# Side-chain swaps in a minibinder for a Pseudomonas RNA 2',3'-cyclic phosphodiesterase

Target sequence: MRMFFALPCPASVVTRVVAWRKEQGIDGRLVPPENLHMTLAFLGEIPEEQIDALMALGDHIRFEPCTVVLDRVERWHQGLISMIASQTPVPLVSLVDDLNLGLKSLGVPLDRRPFVPHLTAARKSRYRPNGLPSLAWPVERFALFVSESGQGSVQYRALKEWTVAEGSPGE

Starting binder sequence: MSEFDRLFAAYAPRVARLIREARRRGMSDAEIIELLLEKYPSFAKAIQNAYQDYSDEEILELFD

Here is the predicted structure of the unmutated complex.
Amino acid sequence: MRMFFALPCPASVVTRVVAWRKEQGIDGRLVPPENLHMTLAFLGEIPEEQIDALMALGDHIRFEPCTVVLDRVERWHQGLISMIASQTPVPLVSLVDDLNLGLKSLGVPLDRRPFVPHLTAARKSRYRPNGLPSLAWPVERFALFVSESGQGSVQYRALKEWTVAEGSPGE
Amino acid sequence: MSEFDRLFAAYAPRVARLIREARRRGMSDAEIIELLLEKYPSFAKAIQNAYQDYSDEEILELFD
């Protein structure tokens, strides 16, 4: 099963991304609002028997809430339009580091490149970035997603979500 | 040029040649993706991550 850990896009952020794309005249294949997300760790193909270990990893993660500001736009190969944060808040760095440590202990191969928070807004676009957005993303939950292929589309299903905790006794 | 575009450019010629050779041998798109994951695992995963909603055919077409 193709899986990844990600921040689900909050409804308020979805609204702002959709509005931003319209204001800028973004063309190409727009990412459907329900598919907007920020990947924390891409796992690739995961055998079914390993899913419980991934859920247990998520259960043990604790993180502080923070805000990521998407303040850059880049056009990547083949017209991938990416909204990017130039700065990564420490709580988000810690969340990603904790995920990567746990994934390493489970034998899941990791991407060794530094984490850069980004959201894919569109693909196959001719849009040329020419401004600095300021889109605040409240980070309050993350999820384990599975990719499901439908007839002519991809859907992402959250297997489990975790929210910032008030702190459990003994944490 | 973005960090992603630099990564892509570094691998693109080698991967394009590998895809052309694999197609001459009659390999399917799925078999070619498995070959990329075997030979260039970190790069192949980075591509799958960046293009999460692409089919195997669409992934291979990035290197045309």

All structures and outcomes described here are predictions of a structural model, plausible but not verified by measurement.

## 1. p.Ala10Lys, p.Gln48Met and p.Ala50Glu

In the starting binder, Ala10 has no lasting target contact, Gln48 rests on the target's Phe42, and the backbone of Ala50 hydrogen-bonds to the target's Arg123. With these swaps, computed binding goes up sharply, and the variant becomes the reference, the design on which later swaps are made and judged.

Lys10 stays clear of the target and Met48 keeps the Phe42 contact. Glu50 retains the backbone bond, lies against the target's Trp76, forms a salt bridge with Arg113 and hydrogen-bonds to His118. A carboxylate reaching this basic patch is the likeliest source of the gain, though the round does not isolate it.

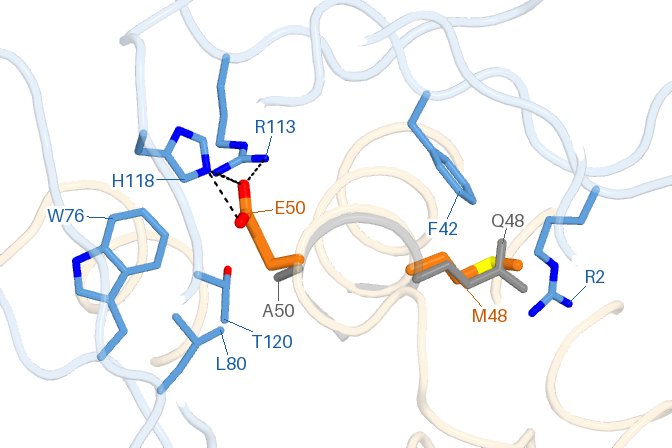
The swaps p.Ala50Glu and p.Gln48Met near target Phe42, Trp76, Arg113 and His118, with old side chains gray, new ones orange and target residues blue. These views use one predicted model apiece and draw its polar contacts as dashes; the text counts only contacts that most of the models share.

## 2. p.Phe4Leu and p.Glu50Ala

The binder's Phe4, in helix 1, lies against the target's Trp76, while Glu50 engages Trp76, Arg113 and His118. The pair is expected to hurt badly, and the binder can no longer be placed reliably. Alanine cannot make the salt bridge, but the starting design docks with Ala50, so the smaller leucine may share the blame.

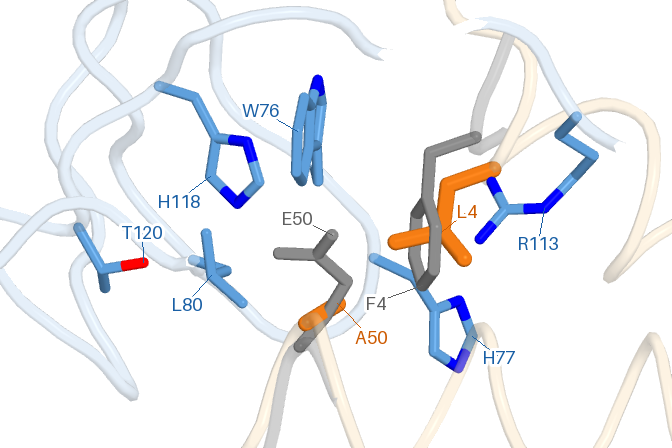
The swaps p.Glu50Ala and p.Phe4Leu beside target Trp76, Arg113 and His118.

## 3. p.Asp5Asn and p.Leu62Tyr

The binder's Asp5 touches target Trp76 and hydrogen-bonds to the backbone of His77. Leu62, in helix 4, rests on target His77 and Gln78 and bonds to His77 through its own backbone. Computed binding goes down steeply.

Asn5 preserves the aspartate's contacts, whereas Tyr62 leaves His77 and lies against target Gln78 and Lys124. The binder's Ser42 also loses target Arg112. The bulky ring may shift the binder, although the lost charge at position 5 could matter too.

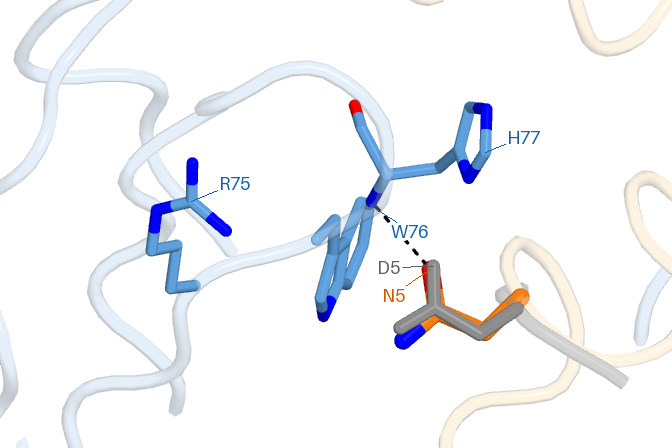
The swap p.Asp5Asn beside target Arg75, Trp76 and His77.

## 4. p.Asp5Ser, p.Tyr51Gln and p.Glu61Asp

The binder's Asp5 and Tyr51 both hydrogen-bond to the backbone of target His77. Tyr51 also covers target Leu80, and Glu61 only grazes target Gln78. A large fall in computed binding follows, with no dependable docking. Shortening both partners of His77 plausibly loosens this edge of the interface.

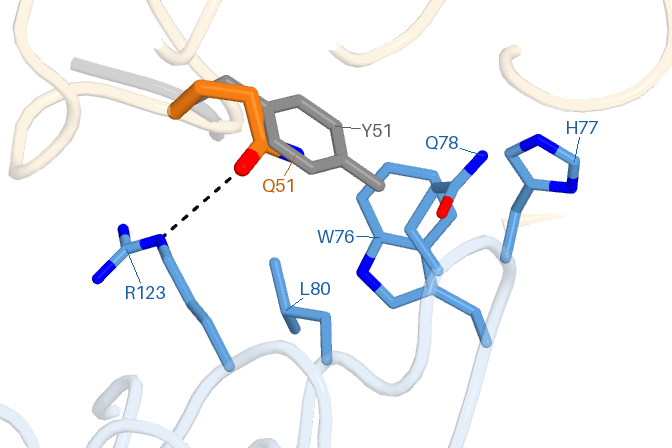
The swap p.Tyr51Gln near target His77, Leu80 and Arg123.

## 5. p.Phe8Glu and p.Asp53Leu

The binder's Phe8 leans on target His77, and Asp53, in the loop after helix 3, touches target Val154 and forms a salt bridge with Arg123. These swaps are expected to hurt severely, leaving the binder's position uncertain. A charge replaces a nonpolar ring and a hydrocarbon replaces an arginine's counterion, and either could be responsible.

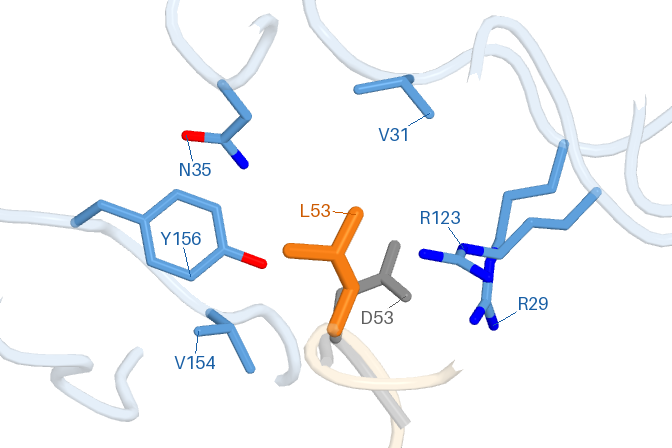
The swap p.Asp53Leu, overlaid on the reference pose, near target Arg29, Arg123 and Val154.

## 6. p.Ile33Arg and p.Lys45Ile

The binder's Ile33, in helix 2, makes no persistent target contact. Lys45, in helix 3, touches target Phe42 and Asp111 and hydrogen-bonds to the backbones of Leu43 and Pro109. Computed binding goes up, and this variant takes over as the reference.

Ile45 gives up the hydrogen bonds and nestles against target Phe42, Pro109, Leu110 and Asp111, a largely nonpolar surface that probably suits a branched hydrocarbon. Arg33 sits near the target's like-charged Arg2, which offers no obvious benefit, but the two effects cannot be separated.

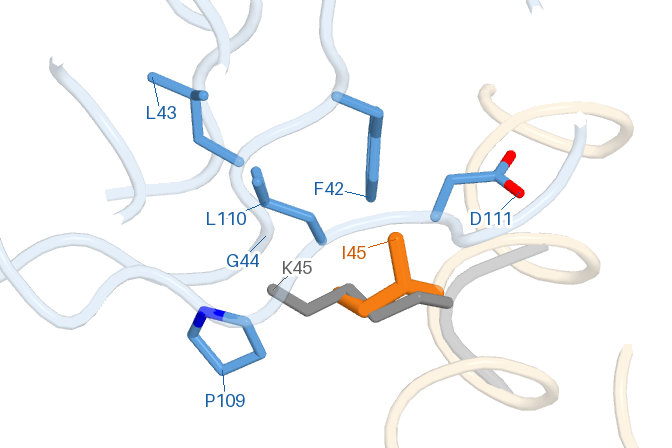
The swap p.Lys45Ile among target Phe42, Pro109, Leu110 and Asp111.

## 7. p.Asp53Asn and p.Tyr54Phe

In the reference, Asp53 forms salt bridges with target Arg29 and Arg123, and the binder's Tyr54 lies against the same arginines. Computed binding goes down heavily, and no trustworthy complex emerges. Both swaps nearly preserve shape, which suggests that the negative charge, the hydroxyl or both are important.

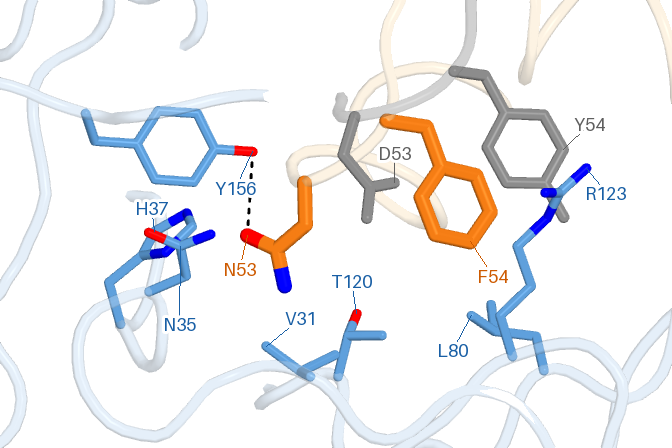
The swaps p.Asp53Asn and p.Tyr54Phe near target Asn35, His37 and Arg123.

## 8. p.Phe4Ile, p.Met48Gln and p.Ser55Leu

The binder's Phe4 meets target Trp76, Met48 meets target Phe42, and Ser55, in the loop, has no stable partner on the target. The combination is expected to hurt greatly, and docking becomes unreliable. Gln48 touches Phe42 in the starting design, so it is not inherently incompatible. The contacts do not identify a culprit.

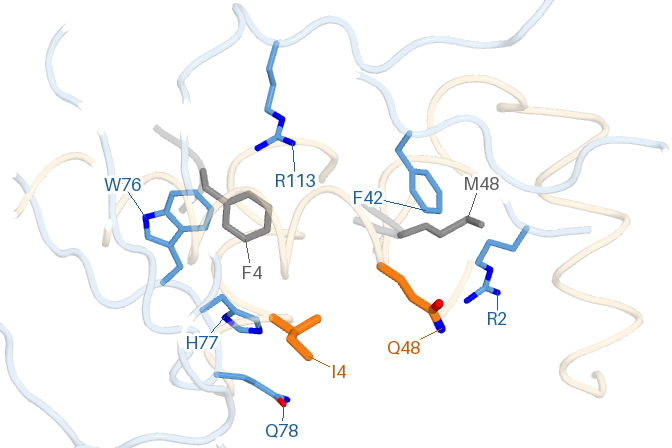
The swaps p.Phe4Ile and p.Met48Gln, overlaid on the reference pose, near target Phe42 and Trp76.

## 9. p.Phe8Leu and p.Asp53Gln

This round alters the binder's ring against target His77 and its carboxylate between target Arg29 and Arg123. Computed binding goes down by a wide margin, without a credible placement. These swaps are gentler than those of round 5, so general hydrophobicity at position 8 combined with neutral polarity at position 53 seems insufficient.

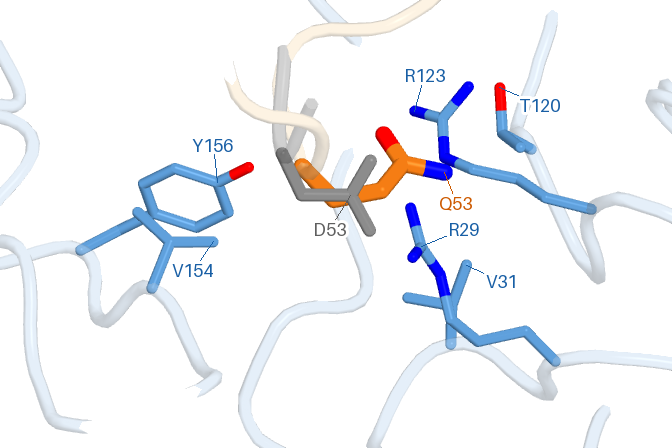
The swap p.Asp53Gln, overlaid on the reference pose, near target Arg29, Arg123 and Tyr156.

## 10. p.Ile45Lys and p.Glu50Gln

The binder's Ile45 occupies the patch around target Phe42 and Pro109, and Glu50 bridges to target Arg113 while touching Trp76 and His118. The result is a large drop in computed binding.

Lys45 recovers its bonds to the target backbone, but Gln50 holds only a hydrogen bond to Arg113, losing Trp76, His118 and the backbone bond to Arg123. Because lysine is tolerated in round 1, the missing charge at position 50 is the stronger suspect.

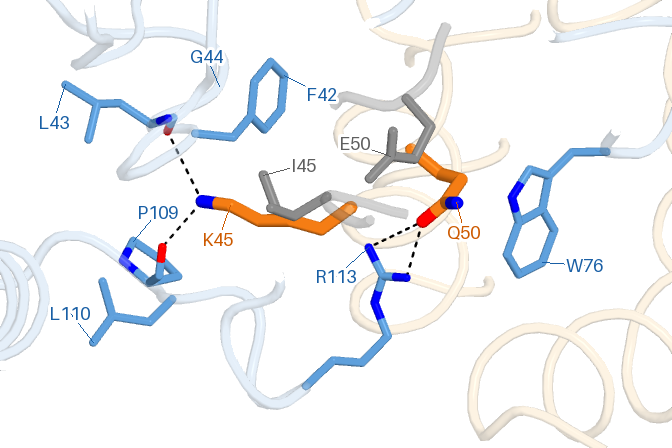
The swaps p.Ile45Lys and p.Glu50Gln near target Phe42, Trp76, Pro109 and Arg113.

## 11. p.Asp5Asn and p.Gln52Ser

The binder's Asp5 contacts target Trp76 and His77, while Gln52, in the loop, hydrogen-bonds to target His37 and Thr39 and touches Phe42. Together the swaps are expected to hurt.

Asn5 keeps its contacts and adds a bond to the backbone of target Arg75. Ser52 bonds to target Tyr156 instead of the glutamine's partners. Serine is probably too short to reach them, though Asn5 is not cleared.

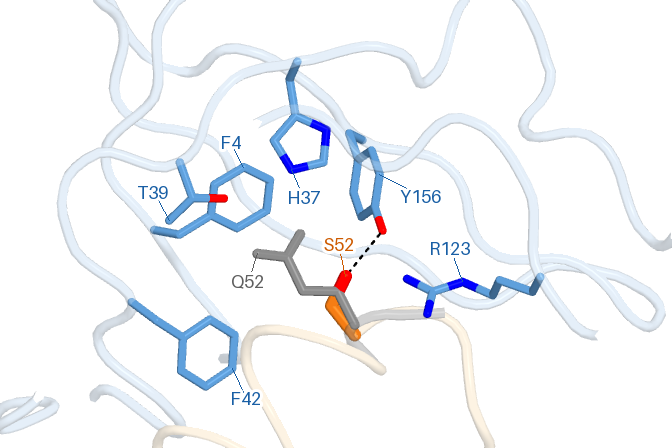
The swap p.Gln52Ser among target His37, Thr39, Phe42 and Tyr156.

## 12. p.Ser42Ile and p.Tyr54Gln

The binder's Ser42, in helix 3, touches target Arg112 and hydrogen-bonds to its backbone, and Tyr54 rests on target Arg29 and Arg123. Computed binding goes down drastically, and the model settles on no convincing arrangement. Isoleucine has no hydroxyl and glutamine offers the arginines no aromatic face, so either site may be weakened.

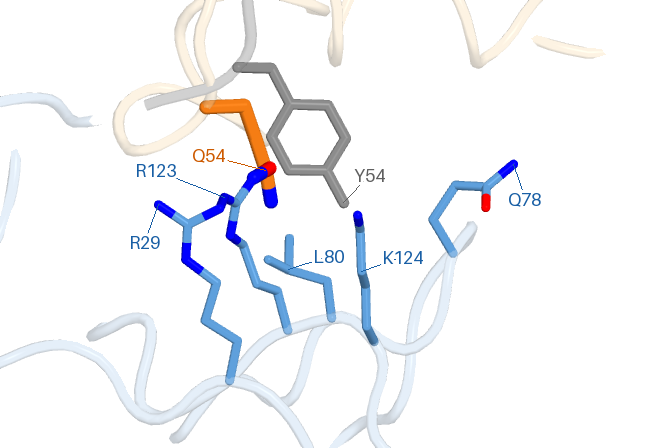
The swap p.Tyr54Gln near target Arg29, Arg123 and Lys124.

## 13. p.Gln52Ala and p.Glu58Gln

The binder's Gln52 bonds to target His37 and Thr39, and Glu58, in helix 4, forms salt bridges with target Arg29 and Lys124. This pair is expected to hurt a great deal.

Ala52 retains only a contact with target Phe42, and Gln58 has no lasting partner. The binder's Tyr54 also slips off Arg29, and Leu62 off target His77. The fall exceeds that of round 11, perhaps because neutralizing position 58 releases helix 4 as well.

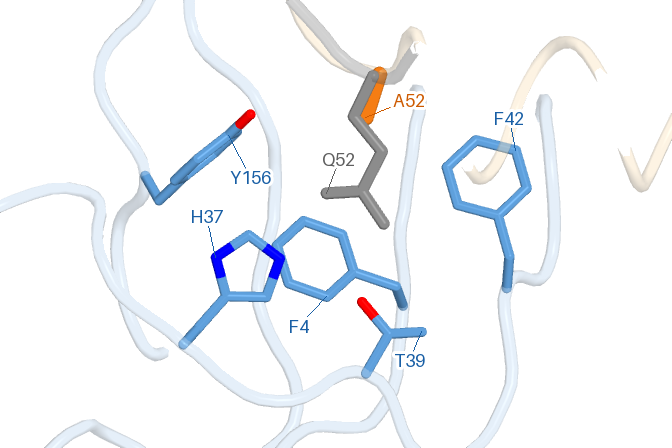
The swap p.Gln52Ala among target His37, Thr39 and Phe42.

## 14. p.Phe4Met and p.Leu7Val

In helix 1 of the binder, Phe4 touches target Trp76 and Leu7 touches target Arg113. Here computed binding goes down. Met4 reaches both target residues and Val7 still meets Arg113, while the binder's Asp5 loses Trp76. A flexible methionine and a shorter valine may fit less snugly, but the contacts explain little.

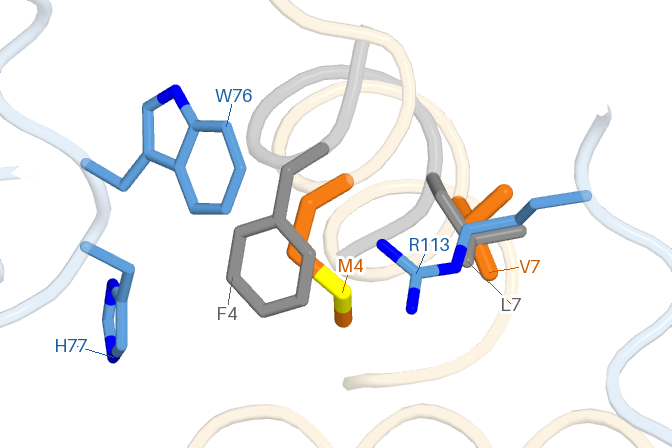
The swaps p.Phe4Met and p.Leu7Val near target Trp76, His77 and Arg113.

## 15. p.Glu50Gly, p.Asp53Ser and p.Leu62Ser

The binder's Glu50 pairs with target Arg113, Asp53 with target Arg29 and Arg123, and Leu62 rests on target His77 and Gln78. The swaps are expected to hurt severely, and no clear binding mode remains. Stripping both carboxylates along with a nonpolar contact probably leaves too little to anchor the binder.

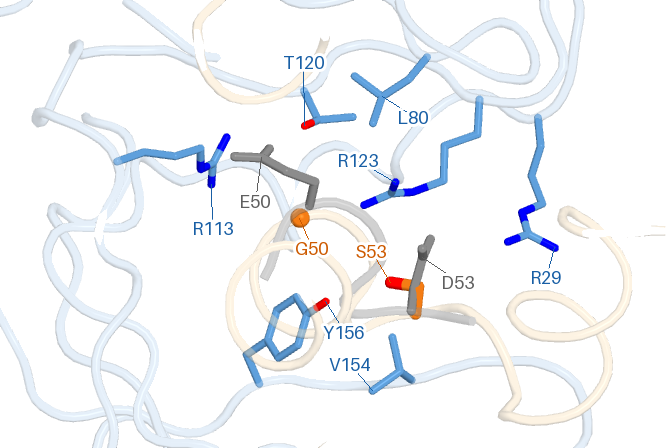
The swaps p.Asp53Ser and p.Glu50Gly, overlaid on the reference pose, near target Arg29, Arg113 and Arg123.

## 16. p.Phe8Asn and p.Tyr54Phe

The binder's Phe8 sits against target His77, and Tyr54 against target Arg29 and Arg123. Computed binding goes down sharply, with the pose left in doubt. Asparagine probably cannot replace the broad ring at position 8. As in round 7, Phe54 accompanies another swap, so the value of the hydroxyl remains unresolved.

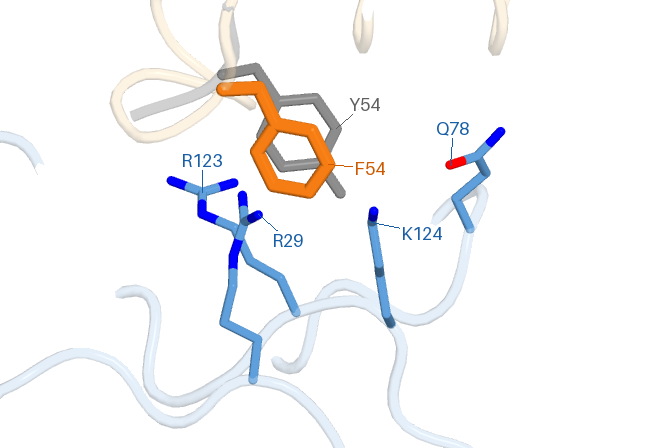
The swap p.Tyr54Phe, overlaid on the reference pose, near target Arg29, Arg123 and Lys124.

## 17. p.Phe4Ile and p.Ser42Asp

The binder's Phe4 contacts target Trp76, and Ser42 touches target Arg112 and bonds to its backbone. The pair is expected to help, and both swaps pass into a new reference.

Ile4 stays on Trp76, which the binder's Ser2 now also reaches, and Glu3 gains target Arg113. Asp42 remains against Arg112 without the hydrogen bond. Its charge may suit the arginine, although no salt bridge appears, and neither swap can take sole credit. Ile4 is evidently acceptable here, so the fall in round 8 probably involves its companions.

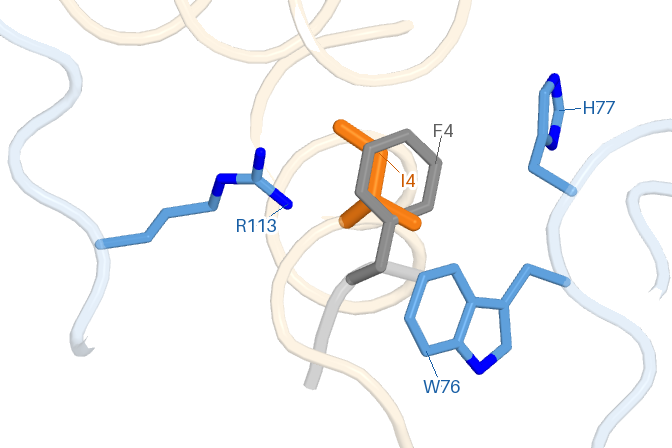
The swap p.Phe4Ile beside target Trp76, His77 and Arg113.

## 18. p.Ala46Tyr and p.Tyr54Trp

The binder's Ala46, in helix 3, touches target Arg113, and Tyr54 lies on target Arg29 and Arg123. With these larger side chains, computed binding goes down steeply.

Tyr46 keeps Arg113 and hydrogen-bonds to target His77, and Trp54 extends to target Lys124. However, the binder's Ser2 loses target Trp76, and its Glu3 and Leu7 lose Arg113. The added bulk may push helix 1 aside, outweighing the new contacts.

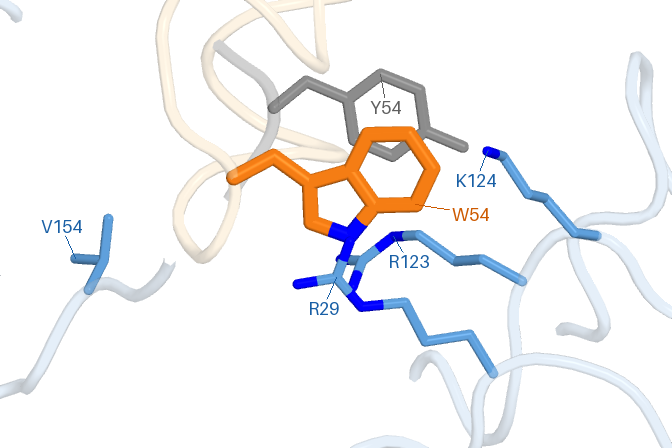
The swap p.Tyr54Trp near target Arg29, Arg123 and Lys124.

## What the predictions favor

The best design is the reference from round 17, carrying p.Phe4Ile, p.Ala10Lys, p.Ile33Arg, p.Ser42Asp, p.Lys45Ile, p.Gln48Met and p.Ala50Glu. Its computed binding is far above that of the start, and its interface is modelled with confidence.

Final binder sequence: MSEIDRLFAKYAPRVARLIREARRRGMSDAEIRELLLEKYPDFAIAIMNEYQDYSDEEILELFD

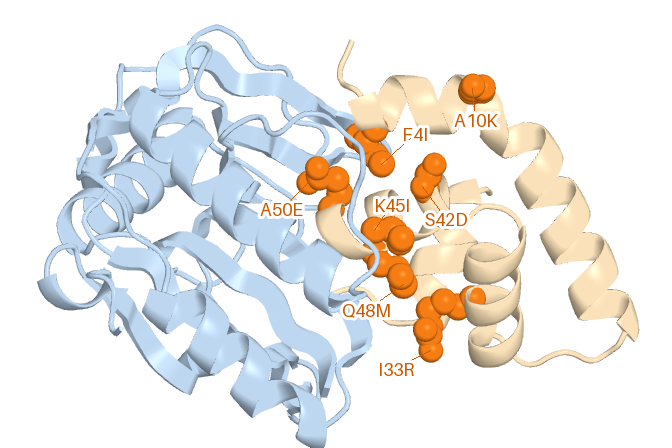
The whole final complex, with the target pale blue, the binder pale orange and side chains that differ from the start as orange spheres.

Since every round combines swaps, individual preferences remain inferences. The predictions chiefly favor carboxylates facing the target's basic residues: binder Glu50 at Arg113 and His118, Asp53 at Arg123, and Glu58 at Arg29 and Lys124. In the binder's loop they favor Gln52, long enough to bond to target His37 and Thr39, flanked by Tyr51 at target His77 and Leu80 and Tyr54 against the arginines.

Nonpolar side chains complete the predicted interface, with binder Ile45 near target Pro109, Met48 on target Phe42, Ile4 or Phe4 on target Trp76, and Phe8 and Leu62 at target His77, whose backbone also bonds to binder Asp5. The changes to avoid are those that neutralize the binder's carboxylates at 50, 53 and 58, shorten Gln52, replace the aromatic residues at 8, 51 and 54, or add bulky rings at 46 and 62.